# Mutants of a minibinder against Sm-like protein LSM3B

Target, eukaryotic Sm-like protein LSM3B: MSGEEEATVREPLDLIRLSLDERIYVKLRSDRELRGKLHAFDQHLNMILGDVEETITTVEIDDETYEEIVRTTKRTIEFLFVRGDGVILVSPPLRTAA

Starting minibinder: MLVFEGKAFDLDGLRMSEAIEVGKEIAKLILKRAMKKGRDEVTLEFLFPDDDTGELVYVTVIARRRGSHR

Backbone model:
């Protein structure tokens, strides 16, 4: 009986499961972005990422010129546990460019 | 159910303090793997909404082999 694959509904988590052990993009609240290898996740988007590049963007206003100053801070995190409550977006890897 | 290094963790409904305890266990697994490769230390960071304010908080766990005794 192969009827389970005949269901027309695929869970969004199936797409994330295909990204296990691949580098993914994660957009977080508070102007934080992550790129890292997806080691584990669950249905609430709690995730363990490895070899993570974290980018934090802040915008400051120069007191003298009133110009916006965009600052980007990047750091590398060996392993990061992300609570799913803070996740805005998960983008799978660009696997098929070749 | 989150599966990491062959162990399953149920993170459903955990408060931050409970999730940190799970993270400590995860850090121990990472360290065990790293020690087989000759490393004595690993760093795991946690990014959580604070239980009271909802603001994102980083918690850093450094798991280190206590290493001077044979």
């Amino acid at each position: 009986m192969s009827g389970e694959e005949e269901a027309t509904v695929r869970e969004p988590l199936d797409l994330i499961r295909l990204s296990l052990d691949e580098r993914i993009y994660v957009k977080l609240r508070s102007d934080r972005e992550l790129r890292g290898k997806l080691h584990a996740f669950d249905q609430h988007l709690n995730m363990i990422l490895g070899d993570v590049e974290e980018t934090i963007t802040t915008v400051e206003i120069d007191d003298e010129t009133y110009e916006e100053i965009v600052r980007t801070t990047k750091r590398t995190i060996e392993f990061l546990f992300v609570r799913g409550d803070g996740v805005i977006l998960v983008s799978p890897p660009l696997r098929t460019a070749a | 159910m989150l599966v990491f290094e062959g162990k399953a963790f149920d993170l459903d409904g955990l408060r931050m303090s409970e999730a940190i305890e799970v993270g400590k266990e995860i850090a121990k697994l990472i360290l065990k793997r790293a020690m087989k490769k000759g490393r004595d230390e690993v760093t795991l960071e946690f990014l959580f909404p604070d239980d009271d304010t909802g603001e994102l908080v980083y918690v850093t766990v450094i798991a280190r082999r206590r290493g001077s005794h044979r």

All structures, and all effects of mutations on binding, were computed rather than measured.

## 1. p.Ala19Asn and p.Ile30Leu

Both mutations lay in binder helix 1, where Ala19 had no steady target contact and Ile30 rested against target Phe79. Predicted affinity for the target improved over the starting design, and this mutant became the current lead.

Asn19 hydrogen-bonded to target Arg83, while Leu30 stayed on Phe79. Binder Leu11 also gained a backbone hydrogen bond to Arg83, and binder Val42 reached Phe79. The new amide or a better nonpolar fit may have helped, but neither mutation was tested alone.

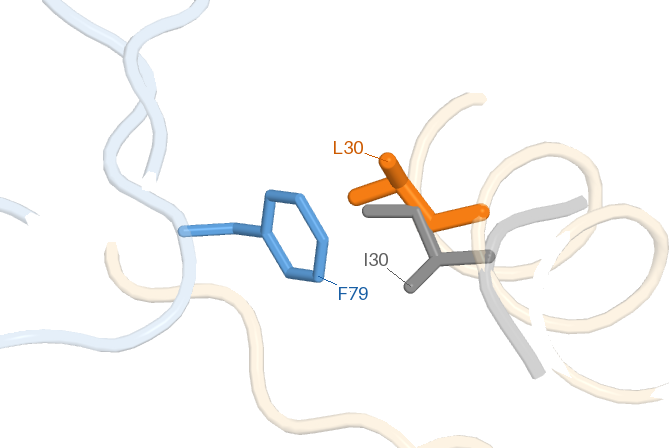
The p.Ile30Leu site and target Phe79, with the old side chain in gray, the new one in orange and the target in blue. Each close-up shows one of several predicted models, with close polar atoms joined by dashes; the discussion ignores those that don't recur across predictions.

## 2. p.Arg33Lys

Arg33, in binder helix 1, formed a hydrogen bond with target His39. In the prediction, the p.Arg33Lys mutant looked neither better nor worse than the current lead and was not retained.

The shorter lysine made no lasting target contact, suggesting that the bond to His39 contributed little.

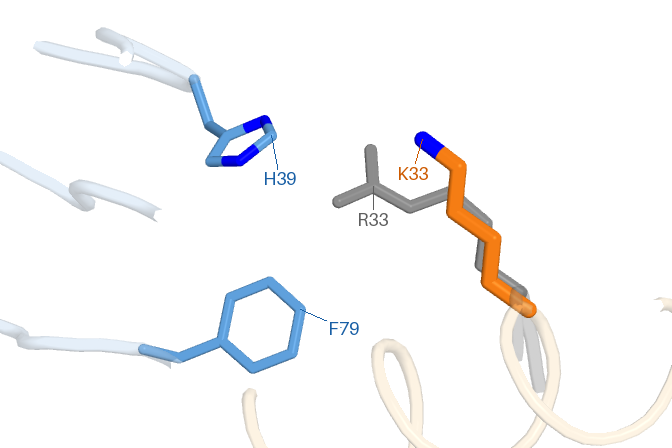
The p.Arg33Lys site with target His39 and Phe79.

## 3. p.Glu45Asp

Glu45, in binder strand 3, formed a salt bridge with target Arg75, touched Ile77, and paired its backbone with those of Phe79 and Phe81. Given p.Glu45Asp, binding was expected to be essentially unaltered, and Glu45 was kept.

Aspartate, one methylene shorter, lost the salt bridge but preserved the other contacts. The backbone pairing probably mattered more here than the charge pair.

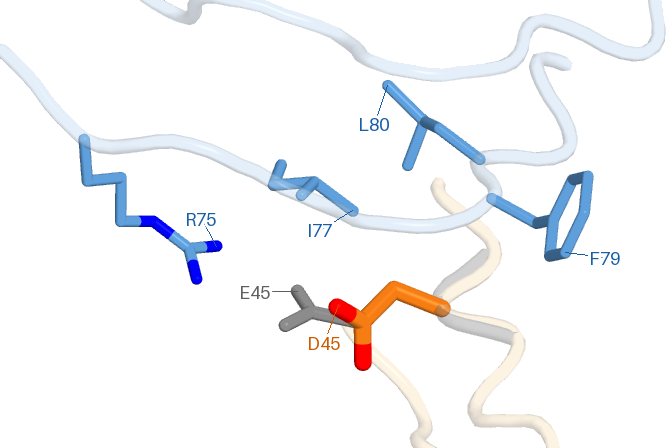
The p.Glu45Asp site with target Arg75, Ile77, Phe79 and Leu80.

## 4. p.Tyr58Asp

Tyr58, in binder strand 4, lay against target Arg32 and Glu54 and hydrogen-bonded to both. Applied to the current lead, p.Tyr58Asp yielded a binder predicted to be about equivalent, and it was not carried forward.

Asp58 formed a salt bridge with Arg32, while binder Pro49 and Leu56 lost contact with target Arg29 and Arg32, respectively. The new charge pair may have offset the lost interactions.

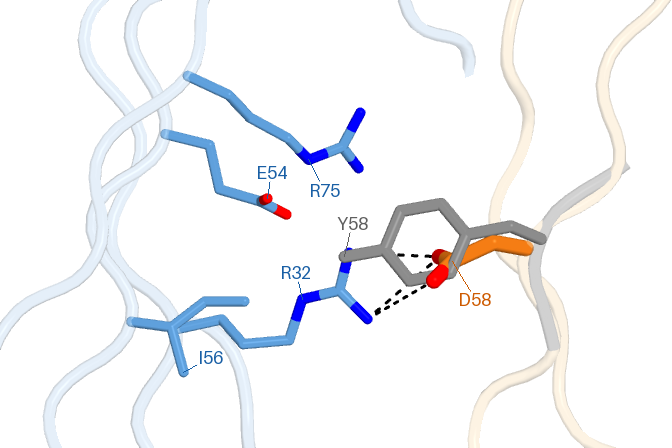
The p.Tyr58Asp site with target Arg32, Glu54, Ile56 and Arg75.

## 5. p.Phe46Met

Phe46, in binder strand 3, packed against target Phe81. The modelled interface for p.Phe46Met was likely better than that of the current lead, and the mutation was adopted.

Met46 still touched Phe81. Binder Asn19 now packed against target Arg83, and binder Leu47 and Gly54 gained backbone hydrogen bonds to target Arg83 and Arg29, respectively. Binder Thr43 lost its backbone pairing with target Phe79, and binder Pro49 and Leu56 lost some packing. Flexible methionine may have settled against Phe81 more easily than a rigid ring.

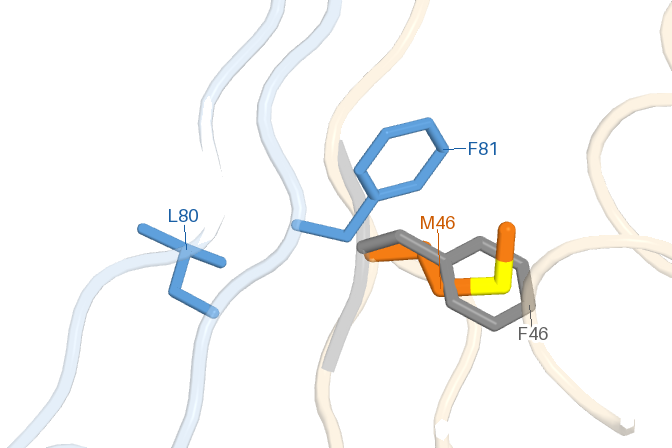
The p.Phe46Met site with target Leu80 and Phe81.

## 6. p.Phe48Leu

Further along binder strand 3, Phe48 leaned on target Arg83. With p.Phe48Leu, computed affinity for the target improved, and this mutant became the current lead.

Leu48 touched both Phe81 and Arg83 of the target, although binder Asn19 lost its packing against Arg83 and binder Leu47 its backbone bond to that residue. A smaller, nonaromatic side chain plausibly fitted this space better.

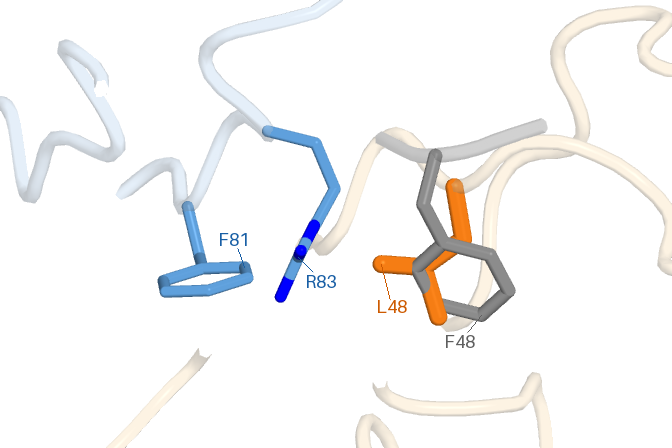
The p.Phe48Leu site with target Phe81 and Arg83.

## 7. p.Leu2Lys

Leu2, in binder strand 1, sat among target Ala40, Phe41, Asp42, Asn46 and Ile48. The p.Leu2Lys mutant looked like a step backward in predicted binding and was set aside.

Lys2 held no steady contact with the target. Burying a charged amine is costly, which probably kept it out of the patch that leucine had covered.

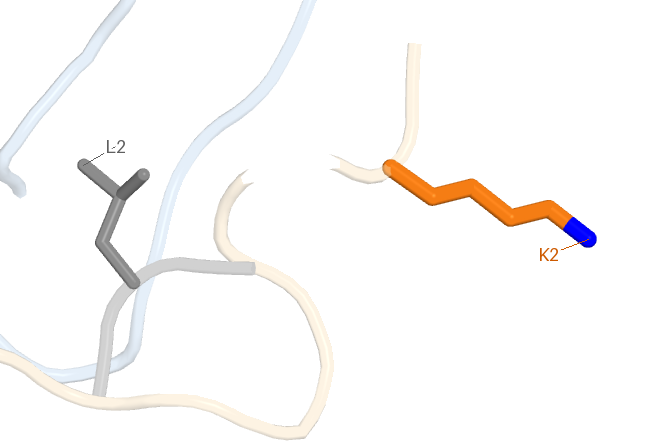
The p.Leu2Lys site, with the previous binder superimposed on the new pose and no target residue near enough to draw.

## 8. p.Asp12Thr and p.Thr43Glu

Binder loop residue Asp12 only grazed target His44, and Thr43 in binder strand 3 made a backbone hydrogen bond to target Glu78. Given both mutations, the model anticipated much the same binding, so neither was kept.

Thr12 remained marginal to His44, and Glu43 merely brushed target Phe79, without the bond to Glu78. Binder Leu2 lost contact with target Asp42. Both mutated positions appeared tolerant, although opposing effects could have cancelled.

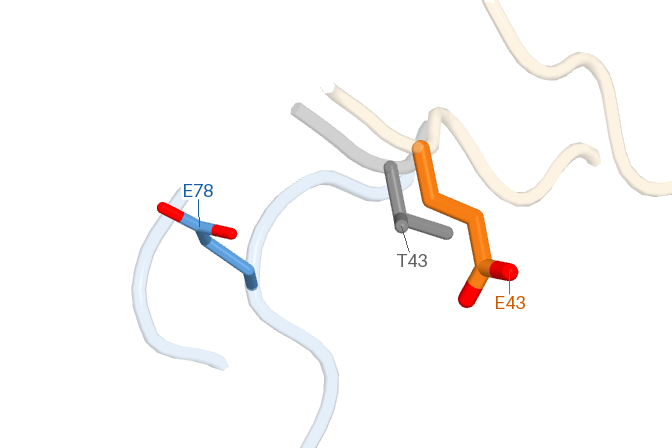
The p.Thr43Glu site with target Glu78.

## 9. p.Ile26Pro

Ile26, in binder helix 1, contacted target Ile48 and Phe81. Introducing p.Ile26Pro yielded a binder predicted to be looser, and the current lead stood.

Pro26 reached Ile48 but not Phe81. Binder Thr43 lost its bond to target Glu78, while binder Leu2 gained contact with target Met47. Proline is compact and lacks the backbone NH needed for helical hydrogen bonding, so it may have both reduced nonpolar packing and distorted the helix.

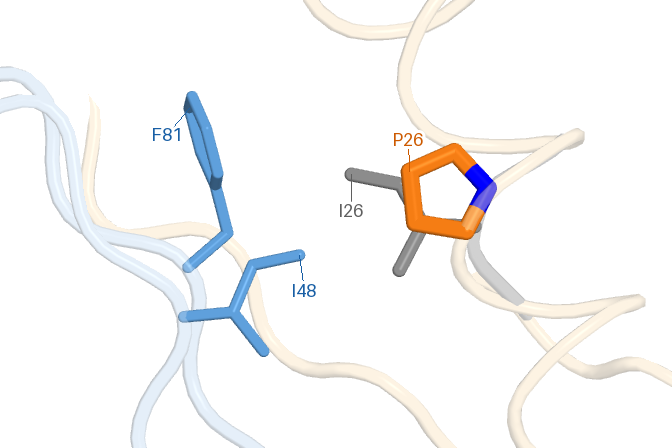
The p.Ile26Pro site with target Ile48 and Phe81.

## 10. p.Leu11Val

Leu11, in a binder loop, lay against target Asn46 and Phe81 and made a backbone hydrogen bond to Arg83. The computed interface for p.Leu11Val was likely on a par with that of the current lead, which was retained.

Val11 preserved all these interactions, and binder Leu2 additionally reached target Phe81. A smaller branched hydrophobic residue apparently sufficed.

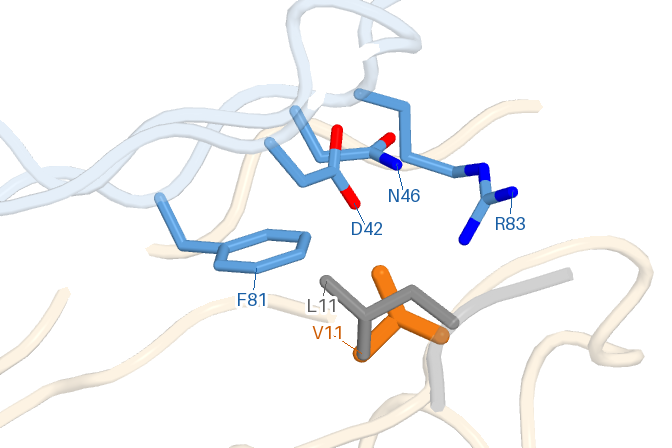
The p.Leu11Val site with target Asp42, Asn46, Phe81 and Arg83.

## 11. p.Leu2Met

Binder Leu2 covered the target patch formed by Ala40, Phe41, Asp42, Asn46 and Ile48. With p.Leu2Met, predicted affinity was maintained, and leucine stayed in place.

Met2 occupied nearly the same patch, exchanging target Asp42 for Met47. Its similar size and nonpolar character probably allowed it to stand in for leucine.

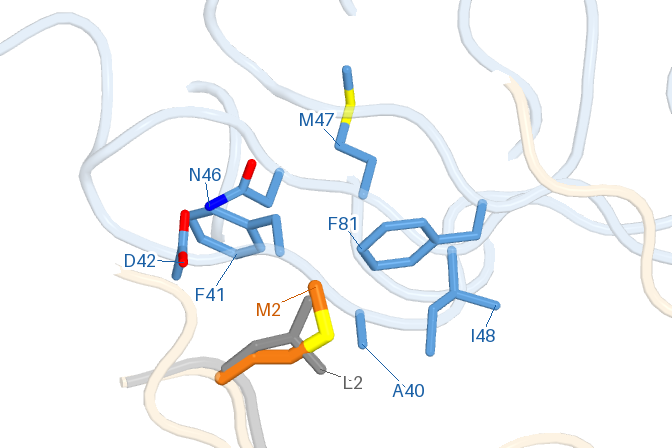
The p.Leu2Met site with target Ala40, Phe41, Asp42, Asn46, Met47, Ile48 and Phe81.

## 12. p.Leu2His

The same binder leucine, whose target partners included the nonpolar Ala40, Phe41 and Ile48, was replaced by histidine. As modelled, the p.Leu2His mutant looked like a setback relative to the current lead and was not adopted.

His2 touched only target Leu20 and Phe41. Its flat, polar ring seemed less able than an aliphatic chain to cover this surface.

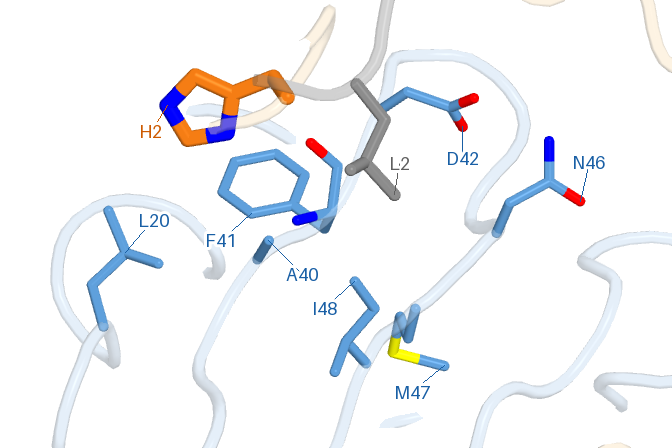
The p.Leu2His site with target Leu20, Ala40, Phe41, Asp42, Asn46, Met47 and Ile48.

## 13. p.Leu30Phe and p.Leu44Tyr

Binder Leu30 in helix 1 and Leu44 in strand 3 both met target Phe79, and Leu44 also touched target Leu80. Given these mutations, binding was expected to diminish, and both leucines were kept.

Phe30 added target His39 and Ile48 to its contacts, while Tyr44 traded Leu80 for target Phe81. Binder Leu2, Ile26 and Thr43 lost their respective interactions with target Asp42, Phe81 and Glu78. The larger rings may have crowded the interface, although the effect could not be assigned to either alone.

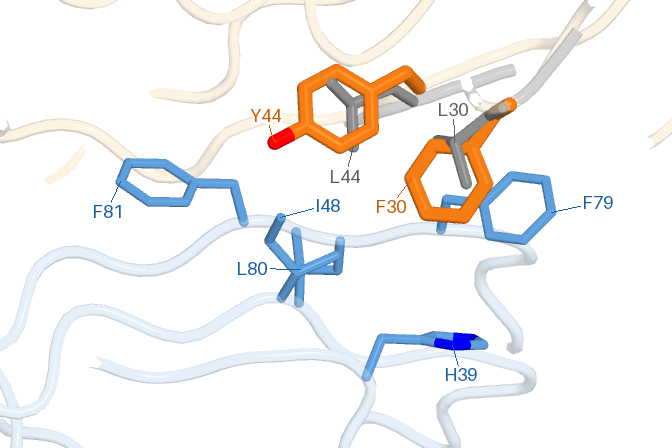
The p.Leu30Phe and p.Leu44Tyr sites with target His39, Ile48, Phe79, Leu80 and Phe81.

## 14. p.Leu48Met

Leu48, in binder strand 3, rested on target Phe81 and Arg83. Applied to this binder, p.Leu48Met gave predicted binding comparable to that of the current lead and was not carried forward.

Met48 kept only the Arg83 contact. Binder Asn19 regained its packing against Arg83, binder Leu47 recovered its backbone bond there, and binder Pro49 reached target Asp85. Direct contact with Phe81 thus seemed dispensable for an aliphatic residue at this position.

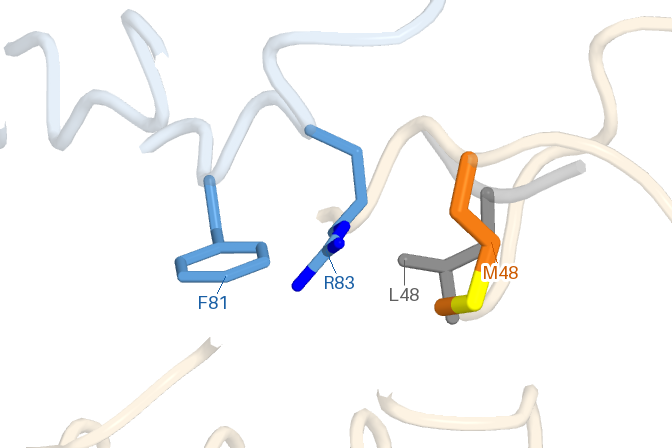
The p.Leu48Met site with target Phe81 and Arg83.

## 15. p.Thr43Met and p.Met46Tyr

In binder strand 3, Thr43 made a backbone hydrogen bond to target Glu78, and Met46 lay against target Phe81. The predicted interface for the double mutant was likely far worse than that of the current lead, and both mutations were discarded.

Met43 and Tyr46 preserved those contacts, and only the packing of binder Leu48 against Phe81 disappeared, which scarcely explained so large a decline. Because position 43 had seemed tolerant and methionine had outperformed phenylalanine at position 46, the tyrosine ring was the likelier cause, though it was not tested alone.

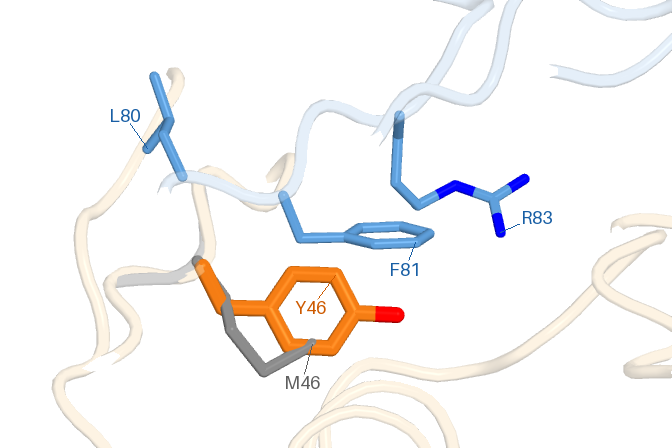
The p.Met46Tyr site with target Leu80, Phe81 and Arg83.

## 16. p.Val3Ile

Val3, in binder strand 1, made only glancing contact with target Ala40. With p.Val3Ile, computed affinity stayed about level, and the current lead was unchanged.

Ile3 was equally peripheral, and binder Leu2 lost contact with target Asp42. The added carbon presumably found little target surface to cover.

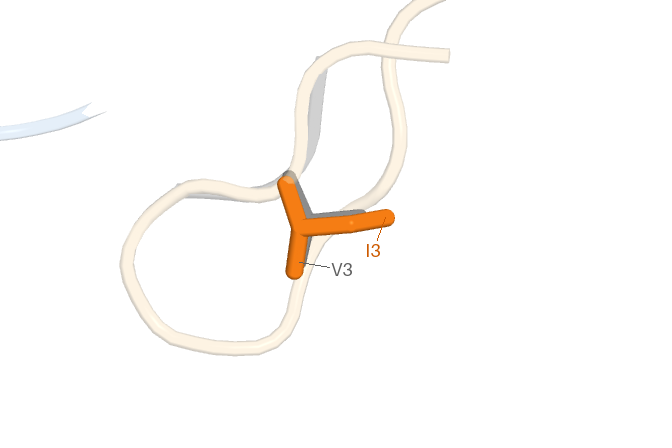
The p.Val3Ile site, with no target residue close enough to be shown.

## Final design and predicted preferences of the target

The best design overall was mutant 6, which carried p.Ala19Asn, p.Ile30Leu, p.Phe46Met and p.Phe48Leu. It was predicted to bind far better than the starting design, and its interface was modelled with confidence.

Final sequence: MLVFEGKAFDLDGLRMSENIEVGKEIAKLLLKRAMKKGRDEVTLEMLLPDDDTGELVYVTVIARRRGSHR

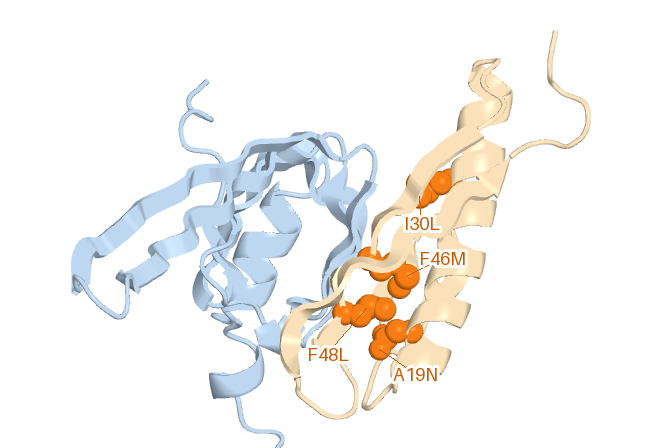
The whole final complex, with the target in pale blue, the binder in pale orange and side chains that differ from the start as orange spheres.

The predictions favored a binder whose strand 3 paired with the backbone of target Phe79 and Phe81 through binder positions 45 and 47, flanked by medium-sized nonpolar side chains. On the binder, these were leucine or methionine at positions 2 and 48, leucine or valine at 11, isoleucine at 26, leucine at 30 and 44, and methionine at 46. Binder Asn19, bonded to target Arg83, was favored jointly with Leu30, whereas the polar side-chain contacts of binder positions 33, 45 and 58 could be lost or exchanged with little effect.

The predictions argued against charged or polar residues at binder position 2, proline at 26, aromatic rings at 46 or 48, and rings at 30 and 44 together.